# Nanobody design against an HTH HARE-type domain-containing protein

The target is an HTH HARE-type domain-containing protein from a Verrucomicrobiota bacterium.

Target sequence: MTKEELIFKKSELQRQIGALKQKVEAIDRVLEMLAEDGPTAASTGRYTKMSVANAIVDFLSRTPGEFMHVSGIAAALKLGGIKSKSPNFTTIVSSTCNRLATGKKQKLVRGKQAGPKTFAFAVPERLDRKE

Starting nanobody, numbered sequentially along the chain: EVQLVESGGGVVQPGGSLRLSCVASRIDYTFKQVAWYRQTPGNQRDWLATITSYGSTYYADSVKGRFTVSRDNAKNTVYLQMNSLRPEDTALYYCRDTRNNYWGQGTLVTVSS

This is the structural model for those sequences.
Amino acid sequence: MTKEELIFKKSELQRQIGALKQKVEAIDRVLEMLAEDGPTAASTGRYTKMSVANAIVDFLSRTPGEFMHVSGIAAALKLGGIKSKSPNFTTIVSSTCNRLATGKKQKLVRGKQAGPKTFAFAVPERLDRKE
Amino acid sequence: EVQLVESGGGVVQPGGSLRLSCVASRIDYTFKQVAWYRQTPGNQRDWLATITSYGSTYYADSVKGRFTVSRDNAKNTVYLQMNSLRPEDTALYYCRDTRNNYWGQGTLVTVSS
Repeated sequence: MTKEELIFKKSELQRQIGALKQKVEAIDRVLEMLAEDGPTAASTGRYTKMSVANAIVDFLSRTPGEFMHVSGIAAALKLGGIKSKSPNFTTIVSSTCNRLATGKKQKLVRGKQAGPKTFAFAVPERLDRKE
Repeated sequence: EVQLVESGGGVVQPGGSLRLSCVASRIDYTFKQVAWYRQTPGNQRDWLATITSYGSTYYADSVKGRFTVSRDNAKNTVYLQMNSLRPEDTALYYCRDTRNNYWGQGTLVTVSS
């Protein structure tokens, strides 16, 4: 194995570690939500009757201003019981998030990573202005 | 409770750099997701940059490529490195723990010749 091949393999493994960290982050947020809700409905498929758009906003609204990568959002919706047979569910979530962030009634804020083009999204928080 | 404290603000010439710091008052406090904001008089606080508990970073378009957010968990500190500063970056800069909604008092950055 050449030096160049080892460098490439290392960078690929680093990309994989980054993706896994984002999934763990999403799982931790879901676990925190389950603990807040107690032994009730949160574990029984909160998103089974929601559209993808409504589920995204519901999930992110629990922590206003907190960004999460689209792969983490997709994983959280699946854990919450969202019904989709598409093998491309993360792509559906991504396109939905972008629409919600760029329309007239912007429900999401889009964040860009430093480095490879990827996107994360948050629900805008209410900030103090004046009393 | 927990207080956040920003530092590192000051006066700098256009094209200059500053590094802001954000610390928590409790040594056992662990930041979750931390975001930086800035505010000019009469306007809302604008989101600039976020760093997650696992180290992923996200930026608003207006600062991408110029600002870098980072964290040092051993020092319980989050940083905002600001480069290529412009007069339009003059503002009061805040850090926020977004999960717990803790804010700092702000640190003033003035960019002028």

All structures and binding outcomes here are predictions from modeled interfaces, not measurements.

## CDR2, CDR3 and the target helix

Round 1 makes two replacements, T to S at position 52 in CDR2 and R to W at position 99 in CDR3. The calculation strongly favors the pair over the starting nanobody, which has no reliable placement on the target. The binder now docks, with S52 hydrogen bonding to E25 on a target helix. Binder W99 lies against target R29, E32 and E66, hydrogen bonding to E66 and, through its backbone, to R29. A small hydroxyl suits a carboxylate, and an indole can cover the long stems of charged side chains, but the two contributions cannot be separated. This variant becomes the working design.

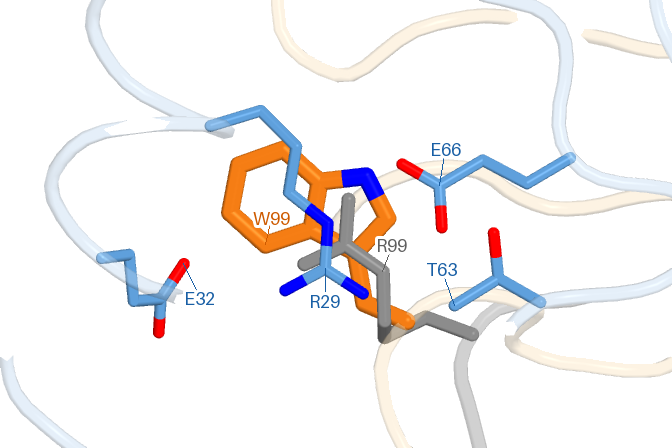
R to W at binder position 99 beside target R29, E32, T63 and E66, with the old side chain in gray, the new one in orange and target residues in blue. In every panel, a dashed line is a polar contact in that particular model; the discussion ignores those that don't recur across predictions.

Round 2 tries S to N at position 52, which is predicted to diminish binding sharply. Binder S52 hydrogen bonds to target E25, whereas the asparagine variant cannot be placed with confidence. An amide can also donate a hydrogen bond, so its extra size or different geometry is the likely problem. Serine stays.

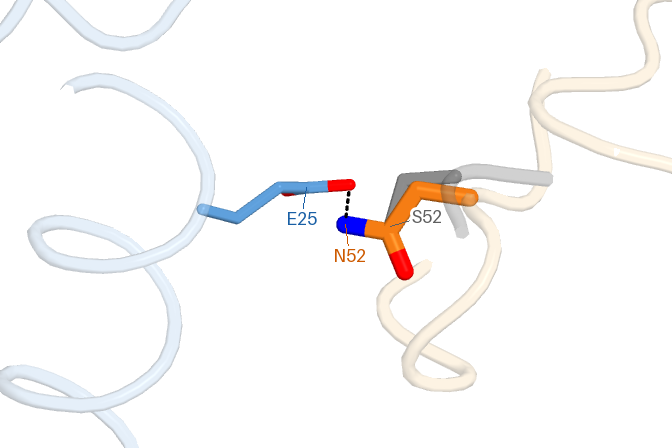
S to N at binder position 52, near target E25.

In round 3, S to K at position 53 in CDR2 is predicted to stabilize the complex. Serine hydrogen bonds to target E25 through both backbone and side chain. Lysine keeps the backbone bond and rests against E25, while binder Y54 gains contact with target V24. A long, positive side chain plausibly suits a helix face carrying E25, D28 and E32. K53 joins the working design.

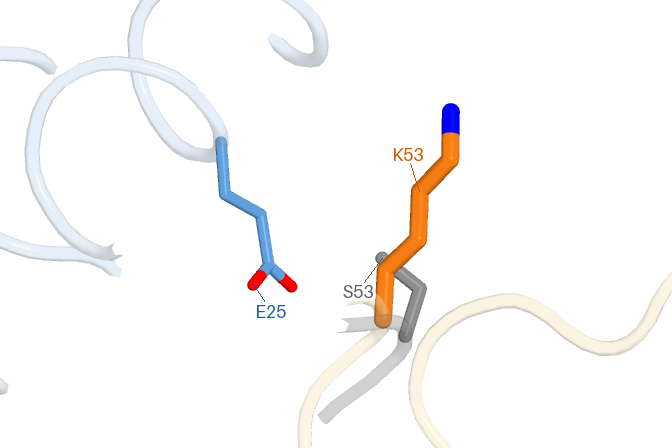
S to K at binder position 53, near target E25.

Round 4 replaces S with L at position 52 and is heavily disfavored by the calculation. The model no longer finds a dependable binding arrangement. Leucine is bulkier than serine and has no hydroxyl for target E25. Together with the asparagine result, this suggests a tight, polar site, and S52 is retained.

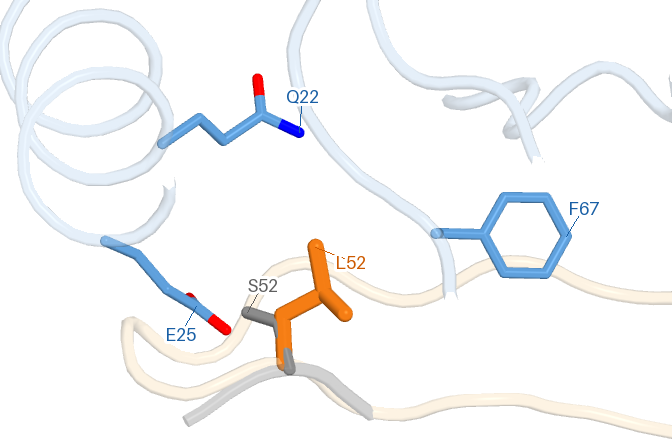
S to L at binder position 52, overlaid on the earlier design's pose with target Q22, E25 and F67.

Round 5, K to T at position 53, is predicted to destabilize the complex. Threonine preserves the backbone hydrogen bond to target E25 but gives up lysine's packing there. Elsewhere, binder W99 loses its backbone bond to target R29, and binder D61 comes to touch target K112. Like serine, threonine lacks the reach and charge that seem useful here. The working design keeps K53.

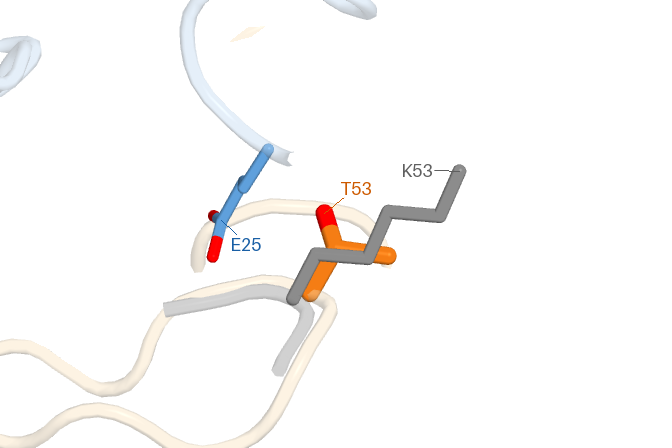
K to T at binder position 53, near target E25.

## CDR2 and the target loops

Round 6 changes Y to N at position 58 in CDR2, and the calculation disfavors it by a wide margin. Binder Y58 hydrogen bonds to Q22 on the target helix while its ring sits against the target loop residues F67, G111 and A120. With asparagine, no convincing complex forms. A short amide probably cannot span these surfaces, so tyrosine remains.

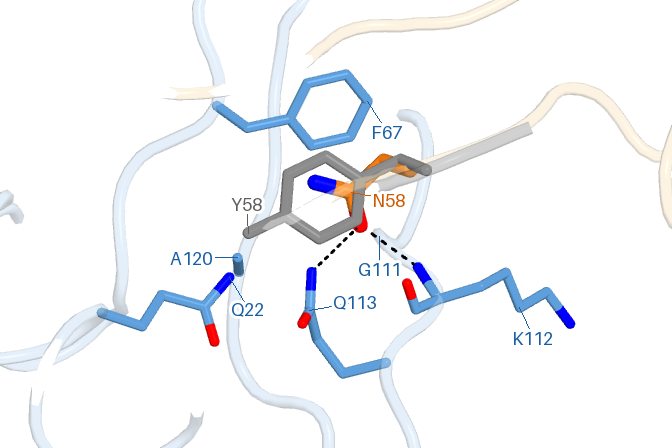
Y to N at binder position 58, among target Q22, F67, G111, K112, Q113 and A120.

In round 7, the replacement of Y with W at position 59 in CDR2 is predicted to boost binding. The tyrosine only grazes target K112. Tryptophan lies along target K112, Q113 and A114, and its backbone hydrogen bonds to that of K112. The larger ring may help seat this part of CDR2 against the loop.

Other contacts shift too. Binder K53 exchanges its packing on target E25 for a salt bridge with E32, and binder T98 meets target G65. Binder Y54 leaves target V24, and binder Y58 loses its hydrogen bond to target Q22. W59 is carried forward.

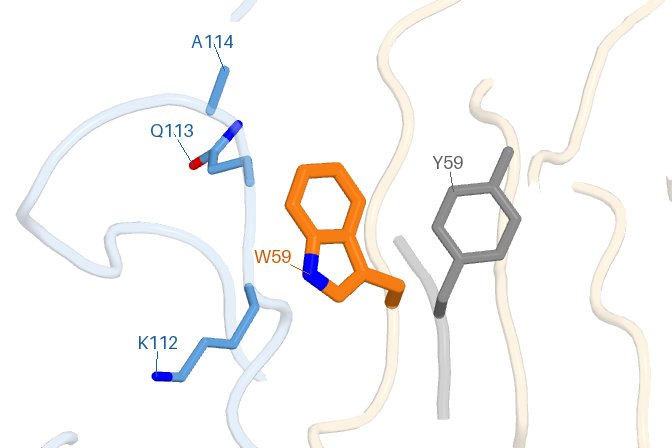
Y to W at binder position 59, beside target K112, Q113 and A114.

## The helix face and the CDR3 contacts

Round 8 tests Y to K at position 54 in CDR2. It is predicted to destabilize the complex severely. Binder Y54 rests on target E25, bonds to it through the backbone and also hydrogen bonds to target D28. The lysine variant has no trustworthy docked structure. Despite the acidic neighbors, a positive charge appears to be a poor substitute for the ring and its hydroxyl. Y54 stays.

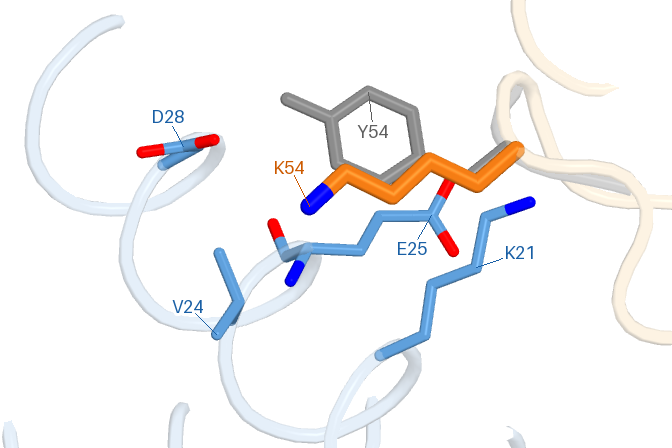
Y to K at binder position 54, overlaid on the earlier design's pose with target K21, V24, E25 and D28.

Round 9 takes Y to R at position 54, which the calculation also strongly disfavors. Tyrosine's contacts with target E25 and D28 give way to an uncertain placement of the whole binder. Arginine has a flat end and can donate hydrogen bonds, but it may fit the helix less well than a rigid ring, and target K21 could repel it. The working design is unchanged.

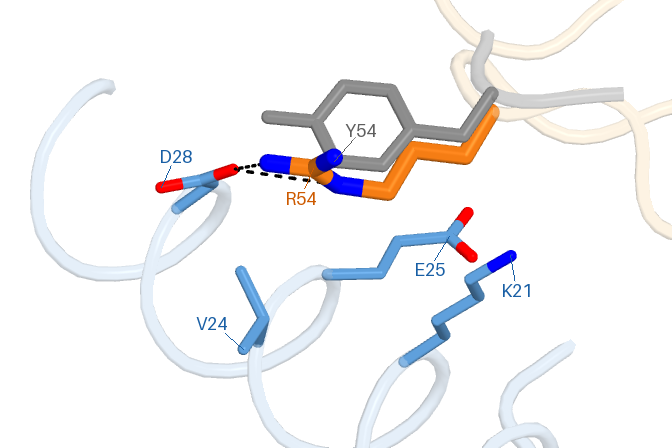
Y to R at binder position 54, near target K21, V24, E25 and D28.

In round 10, T to R at position 98 in CDR3 is predicted to diminish binding greatly. Binder T98 fits against target G65 and E66, while the arginine variant fails to dock reliably. There may be too little room beside this loop for a long side chain, even one whose charge complements E66. Threonine is kept.

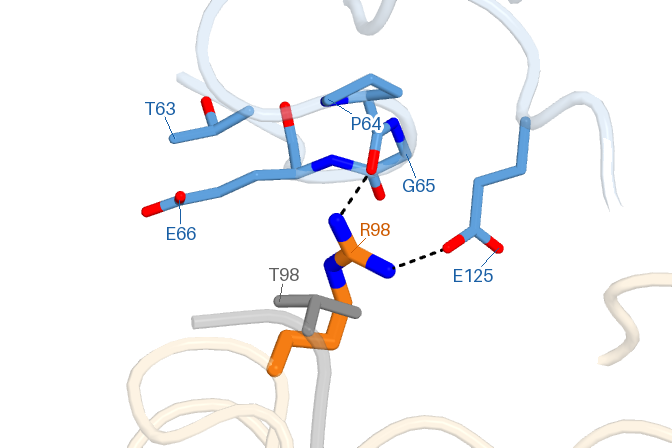
T to R at binder position 98, near target T63, P64, G65, E66 and E125.

Round 11 combines Y to S at position 54, W to Y at position 59, W to R at position 99 and N to Y at position 100. The set is strongly disfavored by the calculation, though the binder still docks. Binder S54 hydrogen bonds to target E25 but lacks tyrosine's packing and its bond to D28. Binder Y59 again just brushes target K112, giving up the closer fit to that loop.

Where binder W99 lies on target R29 and E32, R99 forms salt bridges with E32 and E66 but presses its positive charge close to R29. Neither residue at position 100 contacts the target consistently, and binder K53 loses its salt bridge to target E32. Lost aromatic packing and charge repulsion may both contribute, but no single replacement can be blamed. None is kept.

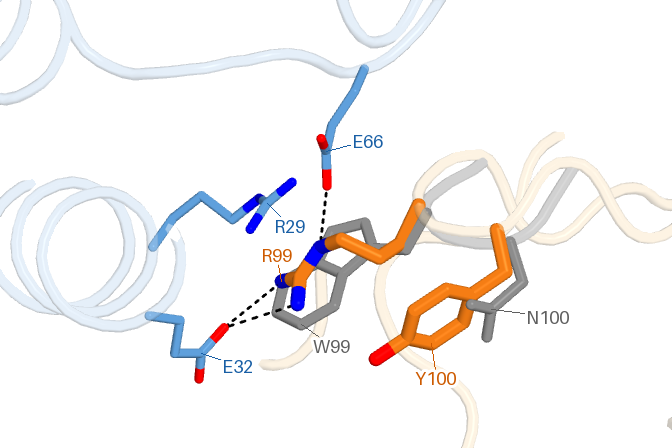
W to R at binder position 99 and N to Y at position 100, with target R29, E32 and E66.

Round 12 combines F to L at position 31 in CDR1, S to A at position 56 in CDR2, and W to Y at position 99 and N to M at position 100 in CDR3. Together they are predicted to boost binding. Positions 31 and 100 have no lasting target contact before or after, and binder A56 touches target Q22 as serine does. Binder Y99 keeps an aromatic ring on target R29, with E66 in place of E32 as its other partner.

Elsewhere, binder Y37 reaches target L127, binder Y54 regains target V24, and binder T98 trades contact with target G65 for a hydrogen bond to E66. The gain may come from this broader resettling and cannot be assigned to one replacement. All four enter the working design.

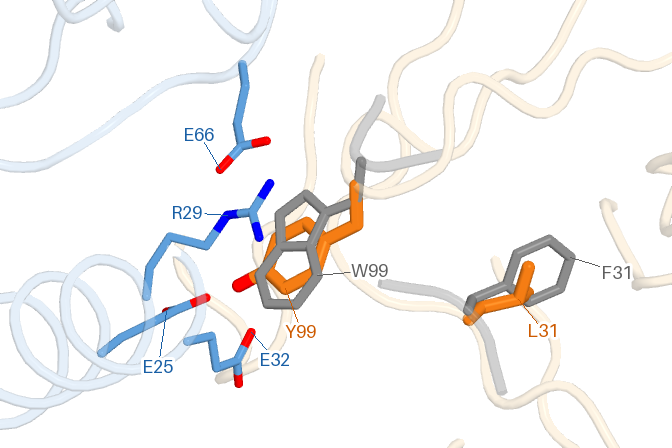
W to Y at binder position 99 and F to L at position 31, with target E25, R29, E32 and E66.

Round 13, R to Y at position 96 in CDR3, is predicted to destabilize the complex drastically. Binder R96 lies against target E125, forms a salt bridge with it and hydrogen bonds to the backbone of target P64. With tyrosine, the model settles on no credible arrangement. A neutral ring cannot supply the salt bridge, which probably helps anchor CDR3. R96 remains.

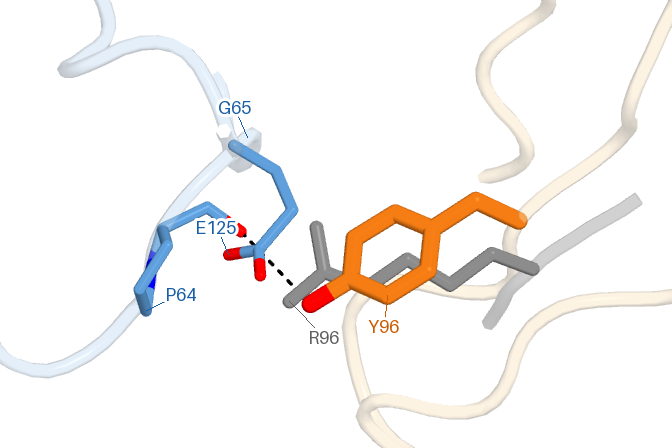
R to Y at binder position 96, near target P64, G65 and E125.

## Around target F67

Round 14 replaces Q with W at position 33 in CDR1, and the calculation disfavors this heavily. Binder Q33 nestles against target E66 and F67 and hydrogen bonds to the F67 backbone. The tryptophan variant has no secure placement. Its bulky ring likely crowds a spot where a slender amide can reach the main chain, so glutamine stays.

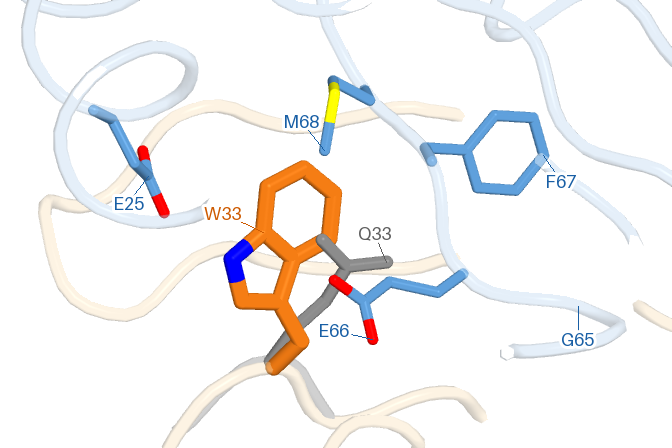
Q to W at binder position 33, overlaid on the earlier design's pose with target E25, G65, E66, F67 and M68.

In round 15, Y to Q at position 58 is predicted to diminish binding steeply. In the working design, binder Y58 once more hydrogen bonds to target Q22, and it packs against F67, G111, Q113 and A120. Glutamine, like asparagine, leaves the docking uncertain. The longer amide fares poorly too, suggesting that this site needs the ring's broad surface. Y58 is retained.

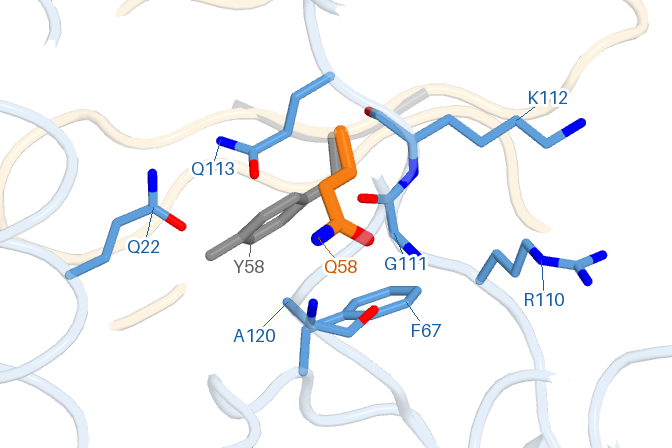
Y to Q at binder position 58, overlaid on the earlier design's pose with target Q22, F67, R110, G111, K112, Q113 and A120.

## What the target wants from a binder

The best design overall comes from round 12. It carries L31, S52, K53, A56, W59, Y99 and M100, has a confidently modeled interface and is strongly favored over the start by the calculation.

Final nanobody: EVQLVESGGGVVQPGGSLRLSCVASRIDYTLKQVAWYRQTPGNQRDWLATISKYGATYWADSVKGRFTVSRDNAKNTVYLQMNSLRPEDTALYYCRDTYMNYWGQGTLVTVSS

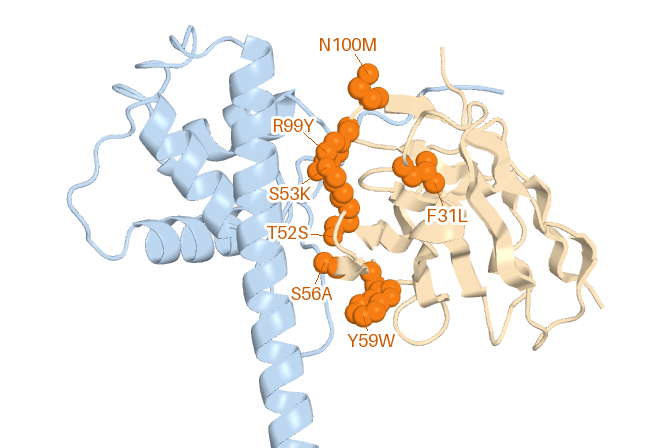
The whole final complex, with the target in pale blue, the binder in pale orange and side chains that differ from the start as orange spheres.

Along the target helix, the predictions favor a small hydroxyl at binder position 52 for target E25, a lysine at 53 that can reach target E32, and a tyrosine at 54 that covers target K21, V24 and E25 while bonding to D28. An aromatic residue at binder position 99 appears to suit target R29 and E66, although that position only ever changes alongside others.

At the target loops, they favor binder Y58 bridging target Q22 and F67, binder W59 along target K112 to A114, and binder R96 paired with target E125. Binder Q33 and T98 provide a close, polar fit to target E66 and F67. Untested binder positions complete the modeled interface: T50 and W47 on target F67, Y37 and R45 on target L127, and D61 in a salt bridge with target K112.

The predictions argue against larger side chains at binder positions 33, 52 and 98, short ones at 53, amides in place of the ring at 58, and loss of the arginine at 96. Nearby acidic residues are not reason enough to add positive charge: it is favored at position 53 but strongly disfavored at 54 and 98.